# Designing an antibody Fv against RNA polymerase sigma-70

The target is RNA polymerase subunit sigma-70 from Streptomycetaceae.

Target sequence: MGERRTARHIRKSREFEAFAAGASGRLLHAATLLTAERAPHNPRARELLTAALADTYASWERLRGGDPYDHARQILATRFARTAWRHRRGGHGPLAVLHTQERLVLVLRVYEGVAEEQTAAQLGMATERVRTLHARGAGTLLRPPRTAPRGRPEPAARGPLPS

Starting Fv, numbered sequentially along each chain: VH: EVQLLESGGGLVQPGGSLRLSCAASGFLSSNDDMSWVRQAPGKGLEWVSTIDLDSGSTYDAESVKGRFTISRDNSKNTLYLQMNSLRAEDTAVYYCAKLVYPDDNPLGSPYFDPWGQGTLVTVSS VL: QSALTQPRSVSGSPGQSVTISCTGTRSDIGGYFSVSWYQQHPGKAPKVIIYDVSKRPSGVPDRFSGSKSGNTASLTISGLQAEDEADYYCSANGDGTILFGGGTKVTVL

Computed backbone of the complex, before any changes:
Amino acid sequence: MGERRTARHIRKSREFEAFAAGASGRLLHAATLLTAERAPHNPRARELLTAALADTYASWERLRGGDPYDHARQILATRFARTAWRHRRGGHGPLAVLHTQERLVLVLRVYEGVAEEQTAAQLGMATERVRTLHARGAGTLLRPPRTAPRGRPEPAARGPLPS
Amino acid sequence: EVQLLESGGGLVQPGGSLRLSCAASGFLSSNDDMSWVRQAPGKGLEWVSTIDLDSGSTYDAESVKGRFTISRDNSKNTLYLQMNSLRAEDTAVYYCAKLVYPDDNPLGSPYFDPWGQGTLVTVSS
Amino acid sequence: QSALTQPRSVSGSPGQSVTISCTGTRSDIGGYFSVSWYQQHPGKAPKVIIYDVSKRPSGVPDRFSGSKSGNTASLTISGLQAEDEADYYCSANGDGTILFGGGTKVTVL
């Protein structure tokens, strides 16, 4: 009885460590794009990753044989969405100019390659909303920076709709 | 059913310091945050500071950054606001409030519920 | 200090409807962020009456309703009653801060 629990616990720890070693670099980079931090000074991105990995570990037996990376990414994305108010527009990295919902959609759609319908399902939003946020974010990134008065950039940037 | 009770307000000179306390009765979920919100006499509401109960990370309004420090005592279910370098414009009723993240919308912004009754801080010569 | 613009006051007779607007000076209300509304009676703490644009917490009467269009959120009080006389604040969260409107005094005539 104790041997089965001990063997199961050792297997769980070994399997999770292998998963985390393979996944953490990419997930941390995704989180850092979202928070607009600059590594190694990315404590908010590390907080998101830690929460996602902790949830994945707690759910490991359910997730083994499935897609634990997809689970961890979904937890990370959902937690960022709920706490997005904490992050200023601006900061560091290529997505810093974007609103946080635009960052979220671009990270899932472009960086992580998640399909539009899957992105919509994971974020609990309409597919049309995902498409709009993708187009607005991409349009903003393809334009030269505007010379604007002090304050937040306006979402009036225009460009060809991608895809 | 969380209830919040602030204390520690009073009269203080400019440049002085004061520490506010907020005693919470009932369960505080680590999924929510705790905050201070202030209201100058006859004026509107202003967010001051927030602490994430899970990570301990803190977030401050620009008007108080570097002068005020939000913290909590893990053993007493108590929130604090250490206020240093006080100015006349810091005169206000200070409310403790829980910042709730809605479960029914993953993208929904958080909101304040419940609020304490407030404690008055007066900064005057 | 207030980035959200509300009218200073509105008034109505009992049984009528009043609407309070909340307009962002930034585009952060306009489809990216949710709005919440708070009621404050004189000498009392604020109380949330609307969250996530249009949702009511338990115990808030259904005569309070919220909506949003473009950069403007609206709180409507239908069937106005004497106890609705209070100050009302909108709030929006984003860009590293939490913003409140300047407040609207509702007077019941």

All structures and binding outcomes here are computed by a model; none has been measured.

## Trial 1

Heavy-chain S55D/Y101H is combined with light-chain G94A. Heavy-chain Ser55, in CDR-H2, hydrogen-bonds to target Glu47. Heavy-chain Tyr101, in CDR-H3, rests against target Arg82 and Thr83 and hydrogen-bonds with Arg82, Trp85 and Arg86. Light-chain Gly94, in CDR-L3, grazes target Trp85.

The variant is a far poorer predicted binder than the starting design, which remains the running best. The model cannot place it reliably. Aspartate may repel target Glu47, and histidine may lack tyrosine's reach, but the effects cannot be separated.

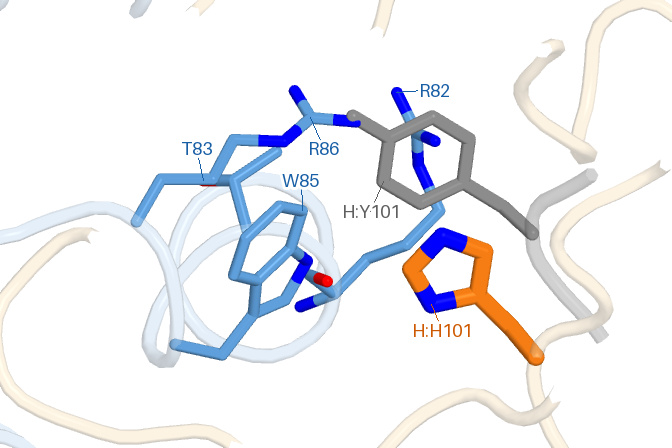
Heavy-chain Y101H, with the old side chain gray, the new one orange, and target Arg82, Thr83, Trp85 and Arg86 blue. Only one of the repeated predictions is pictured each time, with dashes for its possible hydrogen bonds; the discussion ignores those that don't recur across predictions.

## Trial 2

Light-chain S27V/I98T changes Ser27 in CDR-L1, which brushes target His99, and Ile98 in CDR-L3, which packs against target Trp85.

The calculation strongly disfavors the pair and yields no dependable complex. A smaller, more polar threonine probably covers the tryptophan less well, although the valine could also be responsible.

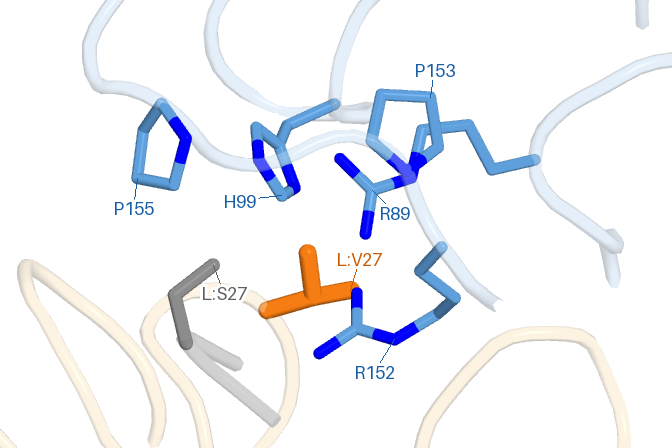
Light-chain S27V, overlaid on the earlier design's pose, with target Arg89, His99, Arg152, Pro153 and Pro155.

## Trial 3

Heavy-chain Y101T/L107Y comes with light-chain R26Q. In CDR-H3, Tyr101 contacts the target helix bearing Arg82 and Trp85, while Leu107 lies against target Met125. Light-chain Arg26, in CDR-L1, has no consistent partner.

The modelled interaction gets much weaker, and the binding geometry is uncertain. Losing an aromatic ring at heavy-chain position 101 or crowding position 107 with one could each explain this.

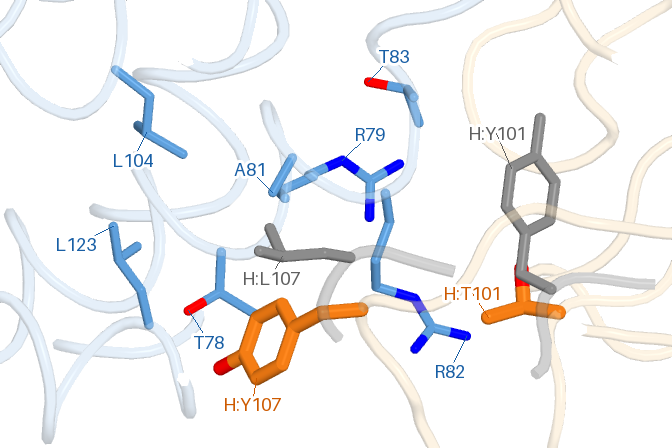
Heavy-chain Y101T/L107Y, overlaid on the earlier design's pose, with target Thr78, Arg79, Ala81, Arg82, Thr83, Leu104 and Leu123.

## Trial 4

Heavy-chain D52G/Y101I is paired with light-chain T97A. Heavy-chain Asp52, in CDR-H2, forms a salt bridge with target Arg86 but sits near the like charge of Glu47. Heavy-chain Tyr101 supplies packing and hydrogen bonds, and light-chain Thr97, in CDR-L3, skims target Trp85.

This set is computed to be highly unfavorable, with no trustworthy placement. Any relief of repulsion is plausibly outweighed by removing the salt bridge and the tyrosine side chain.

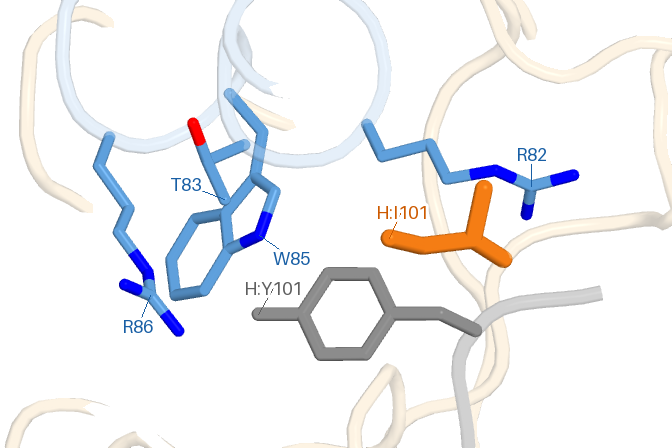
Heavy-chain Y101I with target Arg82, Thr83, Trp85 and Arg86.

## Trial 5

Heavy-chain S55F/L107I and light-chain D95G are made, still on the starting design. Heavy-chain Ser55 and Leu107 contact target Glu47 and Met125, respectively. Light-chain Asp95, in CDR-L3, hydrogen-bonds to the backbone of target Arg89.

The result is a better predicted binder and becomes the running best. Heavy-chain Phe55 spreads across target Glu47, Thr50, Ala51 and Arg79, and heavy-chain Ile107 reaches target Ala81 and Leu123 as well as Met125. Light-chain Gly95 hydrogen-bonds to target Arg89 through its backbone, while light-chain Arg26 now meets target His99. Broader nonpolar packing is the likely benefit, though no mutation is isolated.

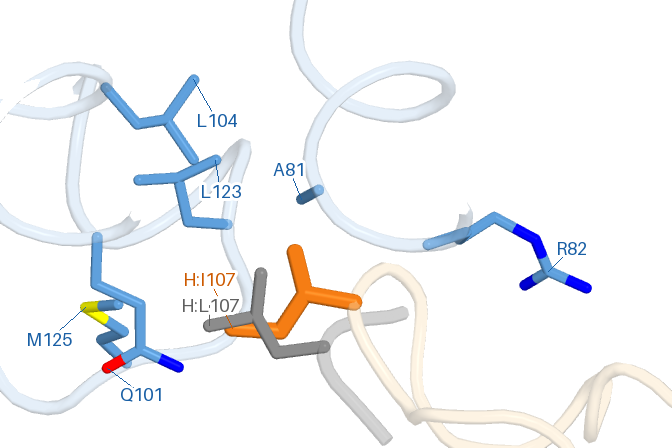
Heavy-chain L107I with target Ala81, Arg82, Gln101, Leu104, Leu123 and Met125.

## Trial 6

Heavy-chain S57R/Y101W/P106E replaces Ser57 in CDR-H2, a hydrogen-bond partner of target Glu47, along with the helix-binding Tyr101 and its CDR-H3 neighbor Pro106. The proline lightly touches target Thr78, Arg82 and Gln122 through Gly124.

Compared with the running best, the variant is strongly disfavored by the calculation. Its position on the target is unresolved. Arginine and tryptophan may be too bulky, or losing proline may loosen the loop.

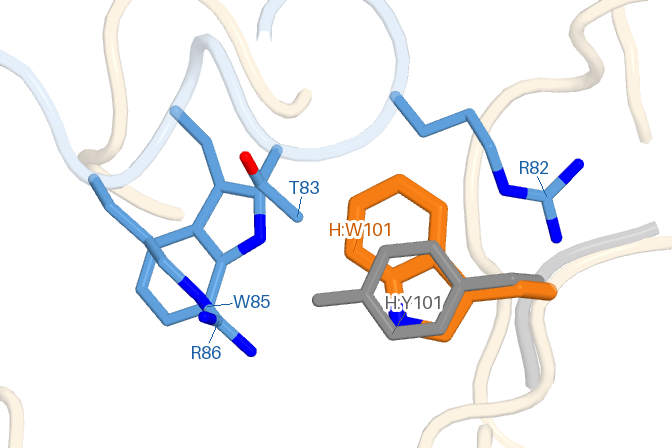
Heavy-chain Y101W, overlaid on the earlier design's pose, with target Arg82, Thr83, Trp85 and Arg86.

## Trial 7

Heavy-chain D33L acts alone on CDR-H1, where Asp33 forms a salt bridge with target Arg86.

The mutant is a much poorer predicted binder, without a reliable bound structure. Leucine is branched like aspartate but uncharged, which suggests that the charge matters.

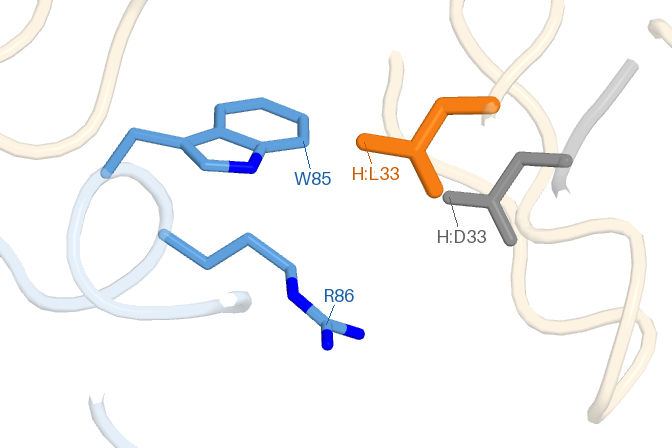
Heavy-chain D33L with target Trp85 and Arg86.

## Trial 8

Light-chain T97S removes a methyl group from Thr97, which in the running best shares a backbone-to-backbone hydrogen bond with target Trp85.

The mutation is computed to be favorable and is carried forward. Serine keeps that bond. Elsewhere, heavy-chain Pro106 settles against target Leu123 and Gly124, and light-chain Ser27 gains a backbone hydrogen bond to target Arg89. Heavy-chain Tyr59 and Ile107 lose their packing with target Trp85 and Met125, respectively. The benefit seems indirect, perhaps because the smaller side chain lets the loops readjust.

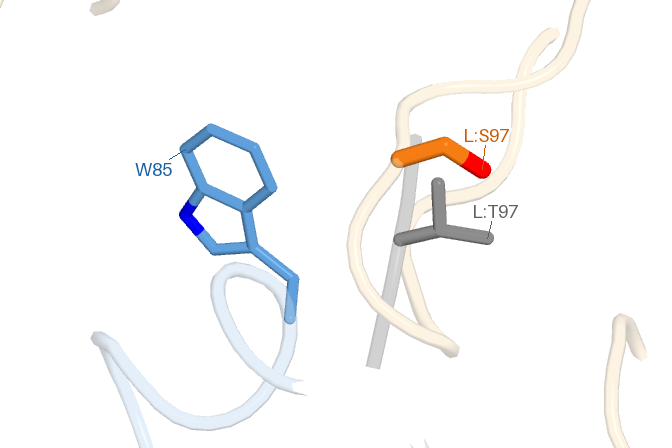
Light-chain T97S with target Trp85.

## Trial 9

Heavy-chain T50H alters a CDR-H2 threonine that sits against target Trp85.

The modelled interaction becomes far weaker, and no convincing arrangement emerges. Both antibody chains surround this tryptophan, so there is probably little room for a histidine ring.

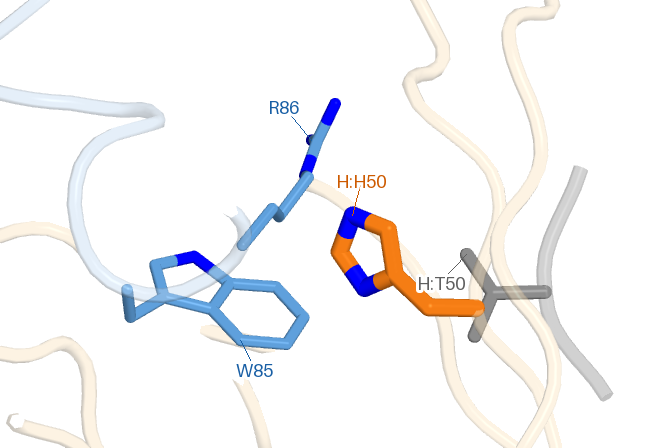
Heavy-chain T50H with target Trp85 and Arg86.

## Trial 10

Heavy-chain D33Y puts tyrosine in place of the aspartate paired with target Arg86.

The calculation heavily disfavors it and leaves the complex ill-defined. An aliphatic and an aromatic replacement have now fared alike, pointing to the missing carboxylate as the shared cause.

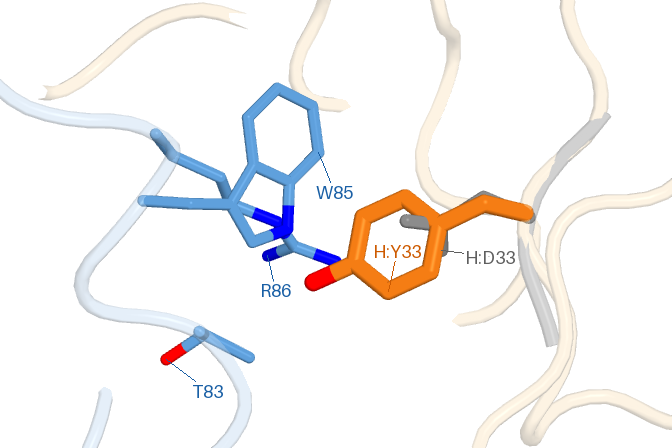
Heavy-chain D33Y, overlaid on the earlier design's pose, with target Thr83, Trp85 and Arg86.

## Trial 11

Heavy-chain Y59V accompanies light-chain G95D, a return to the starting residue. Heavy-chain Tyr59, in CDR-H2, leans on target Arg86. Light-chain Gly95 by now only grazes target Trp85, His87, Arg88 and Arg89.

The modelled interaction gets stronger, and both mutations enter the running best. Heavy-chain Val59 contacts target Trp85 and Arg86. Light-chain Asp95 packs against target Arg88 and Arg89, forming a salt bridge with the latter and a hydrogen bond to its backbone. The backbones of heavy-chain Pro102, Asn105 and Pro106 also gain hydrogen bonds to target Arg82.

These additions apparently outweigh the contacts lost between light-chain Arg26 and target His99, and between heavy-chain Pro106 and target Thr78. Either mutation, or both, could drive the gain.

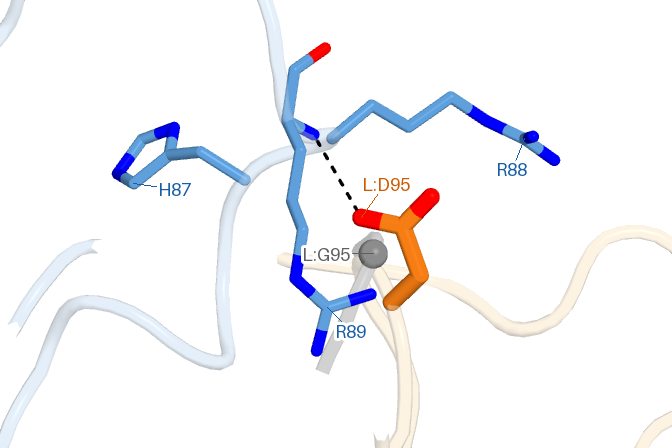
Light-chain G95D with target His87, Arg88 and Arg89.

## Trial 12

Light-chain Y32L/D95N changes Tyr32 in CDR-L1, which rests on target Gln101 and Arg129, and Asp95, the salt-bridge partner of target Arg89.

This variant is a poorer predicted binder and is not kept. Leucine retains both packing partners. Asparagine keeps the hydrogen bond to the Arg89 backbone but loses the salt bridge and the packing with target Arg88 and Arg89. The missing charge is the likelier cause, though leucine may contribute. A new backbone hydrogen bond between light-chain Gly96 and target His87 seems insufficient to compensate.

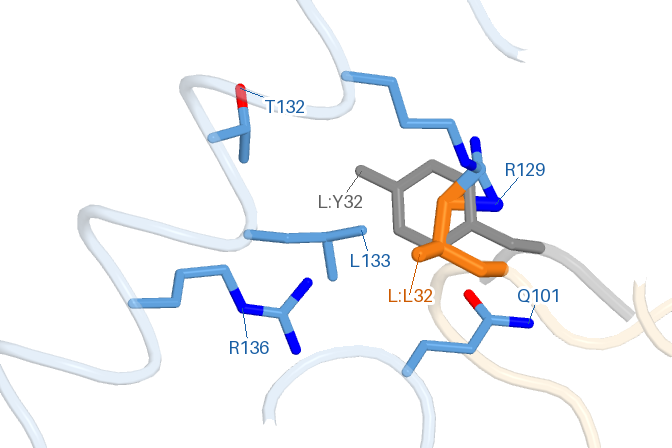
Light-chain Y32L with target Gln101, Arg129, Thr132, Leu133 and Arg136.

## Trial 13

Heavy-chain S57T adds a methyl group to Ser57, now in only marginal contact with target Glu47 and Arg86.

The mutation is computed to be roughly neutral, so serine stays. Threonine hydrogen-bonds to target Glu47, and light-chain Tyr32 to target Arg136. Such bonds may add little when they merely replace bonds to water.

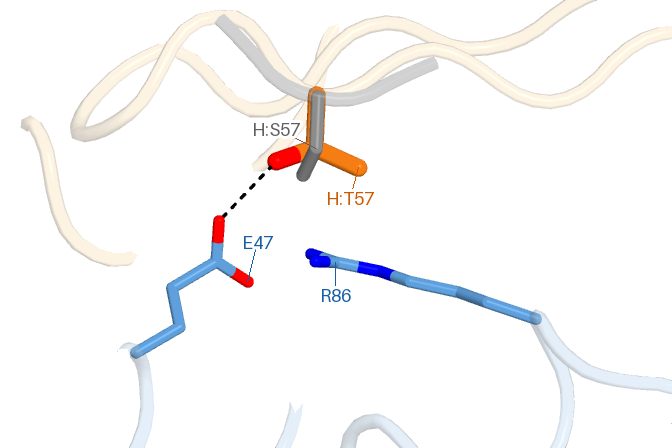
Heavy-chain S57T with target Glu47 and Arg86.

## Trial 14

Heavy-chain G108S gives a side chain to a CDR-H3 glycine that just brushes target Arg82.

It is strongly disfavored by the calculation. Serine's own contact is equally slight, but heavy-chain Asn105 and Pro106 lose their backbone hydrogen bonds to target Arg82. Heavy-chain Phe55 also leaves target Ala51, while heavy-chain Ile107 regains target Met125. Glycine permits unusual backbone angles, so it probably supports the loop shape that engages the arginine.

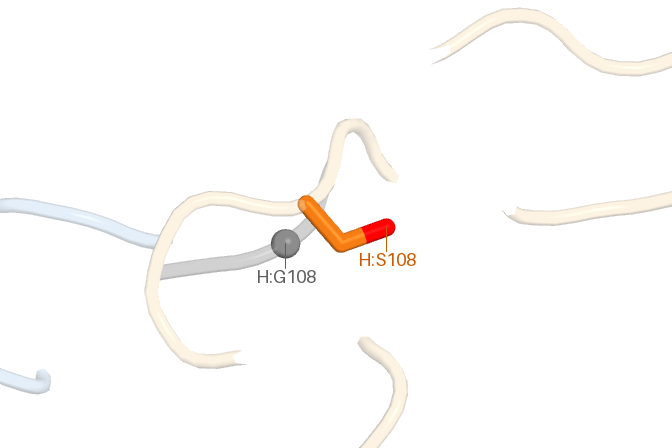
Heavy-chain G108S, with no target residue near enough to be drawn.

## Trial 15

Heavy-chain P102T is combined with light-chain D95G. The CDR-H3 proline makes a backbone hydrogen bond to target Arg82, and the aspartate engages target Arg88 and Arg89.

The modelled interaction weakens sharply, leaving the running best unchanged. Threonine has no lasting contact, and glycine only skims target Trp85, His87 and Arg88. Heavy-chain Asn105 and Pro106 again lose their bonds to target Arg82, although heavy-chain Asn31 gains one. Because light-chain D95G belonged to the favorable set in trial 5, a disturbed CDR-H3 may matter here in addition to the lost salt bridge.

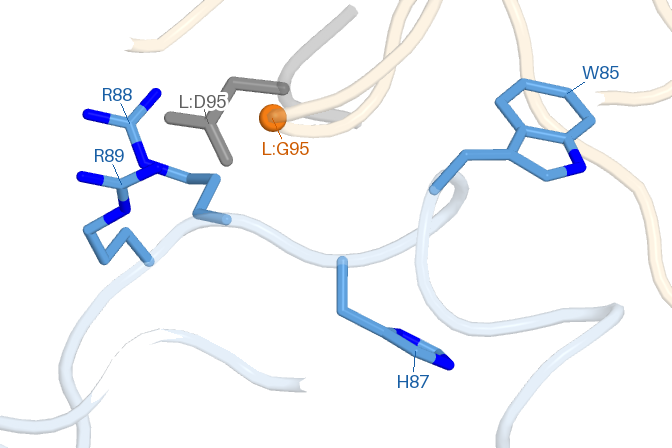
Light-chain D95G with target Trp85, His87, Arg88 and Arg89.

## The final design and what the target wants

The overall best comes from trial 11 and is a far better predicted binder than the start. It carries heavy-chain S55F/Y59V/L107I and light-chain T97S.

Final sequence: VH: EVQLLESGGGLVQPGGSLRLSCAASGFLSSNDDMSWVRQAPGKGLEWVSTIDLDFGSTVDAESVKGRFTISRDNSKNTLYLQMNSLRAEDTAVYYCAKLVYPDDNPIGSPYFDPWGQGTLVTVSS VL: QSALTQPRSVSGSPGQSVTISCTGTRSDIGGYFSVSWYQQHPGKAPKVIIYDVSKRPSGVPDRFSGSKSGNTASLTISGLQAEDEADYYCSANGDGSILFGGGTKVTVL

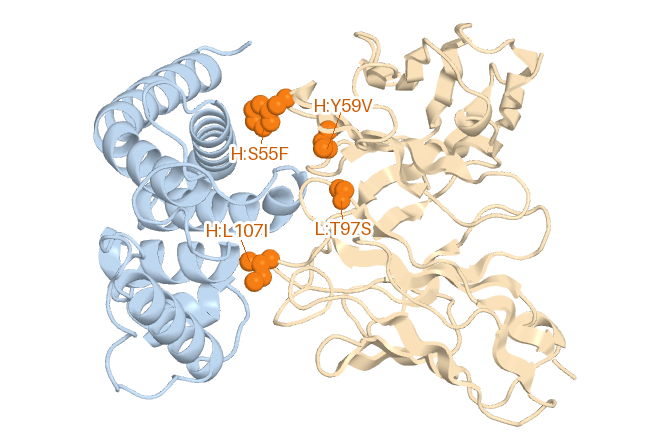
The final complex, with the target pale blue, the binder pale orange, and side chains differing from the start as orange spheres.

The predictions favor a snug enclosure for target Trp85, built from heavy-chain Trp47, Thr50, Val59, Leu99 and Pro110 and light-chain Asn93 and Ile98, with backbone hydrogen bonds from light-chain Gly96 and Ser97. They also favor acids facing the nearby target arginines: heavy-chain Asp33 and Asp52 at Arg86, and light-chain Asp95 at Arg89. The evidence is clearest for heavy-chain Asp33.

On the heavy chain, an aromatic ring at 55 and a branched aliphatic side chain at 107 are favored as part of a set, both broadening the packing on target helices. The favored CDR-H3 retains Tyr101, Pro102, Pro106 and Gly108 and presents its backbone to target Arg82.

The predictions argue against removing the charge at heavy-chain position 33, placing a bulky ring at 50, or adding a side chain at 108. Replacing heavy-chain Tyr101 also looks risky, although it is only ever changed alongside other residues.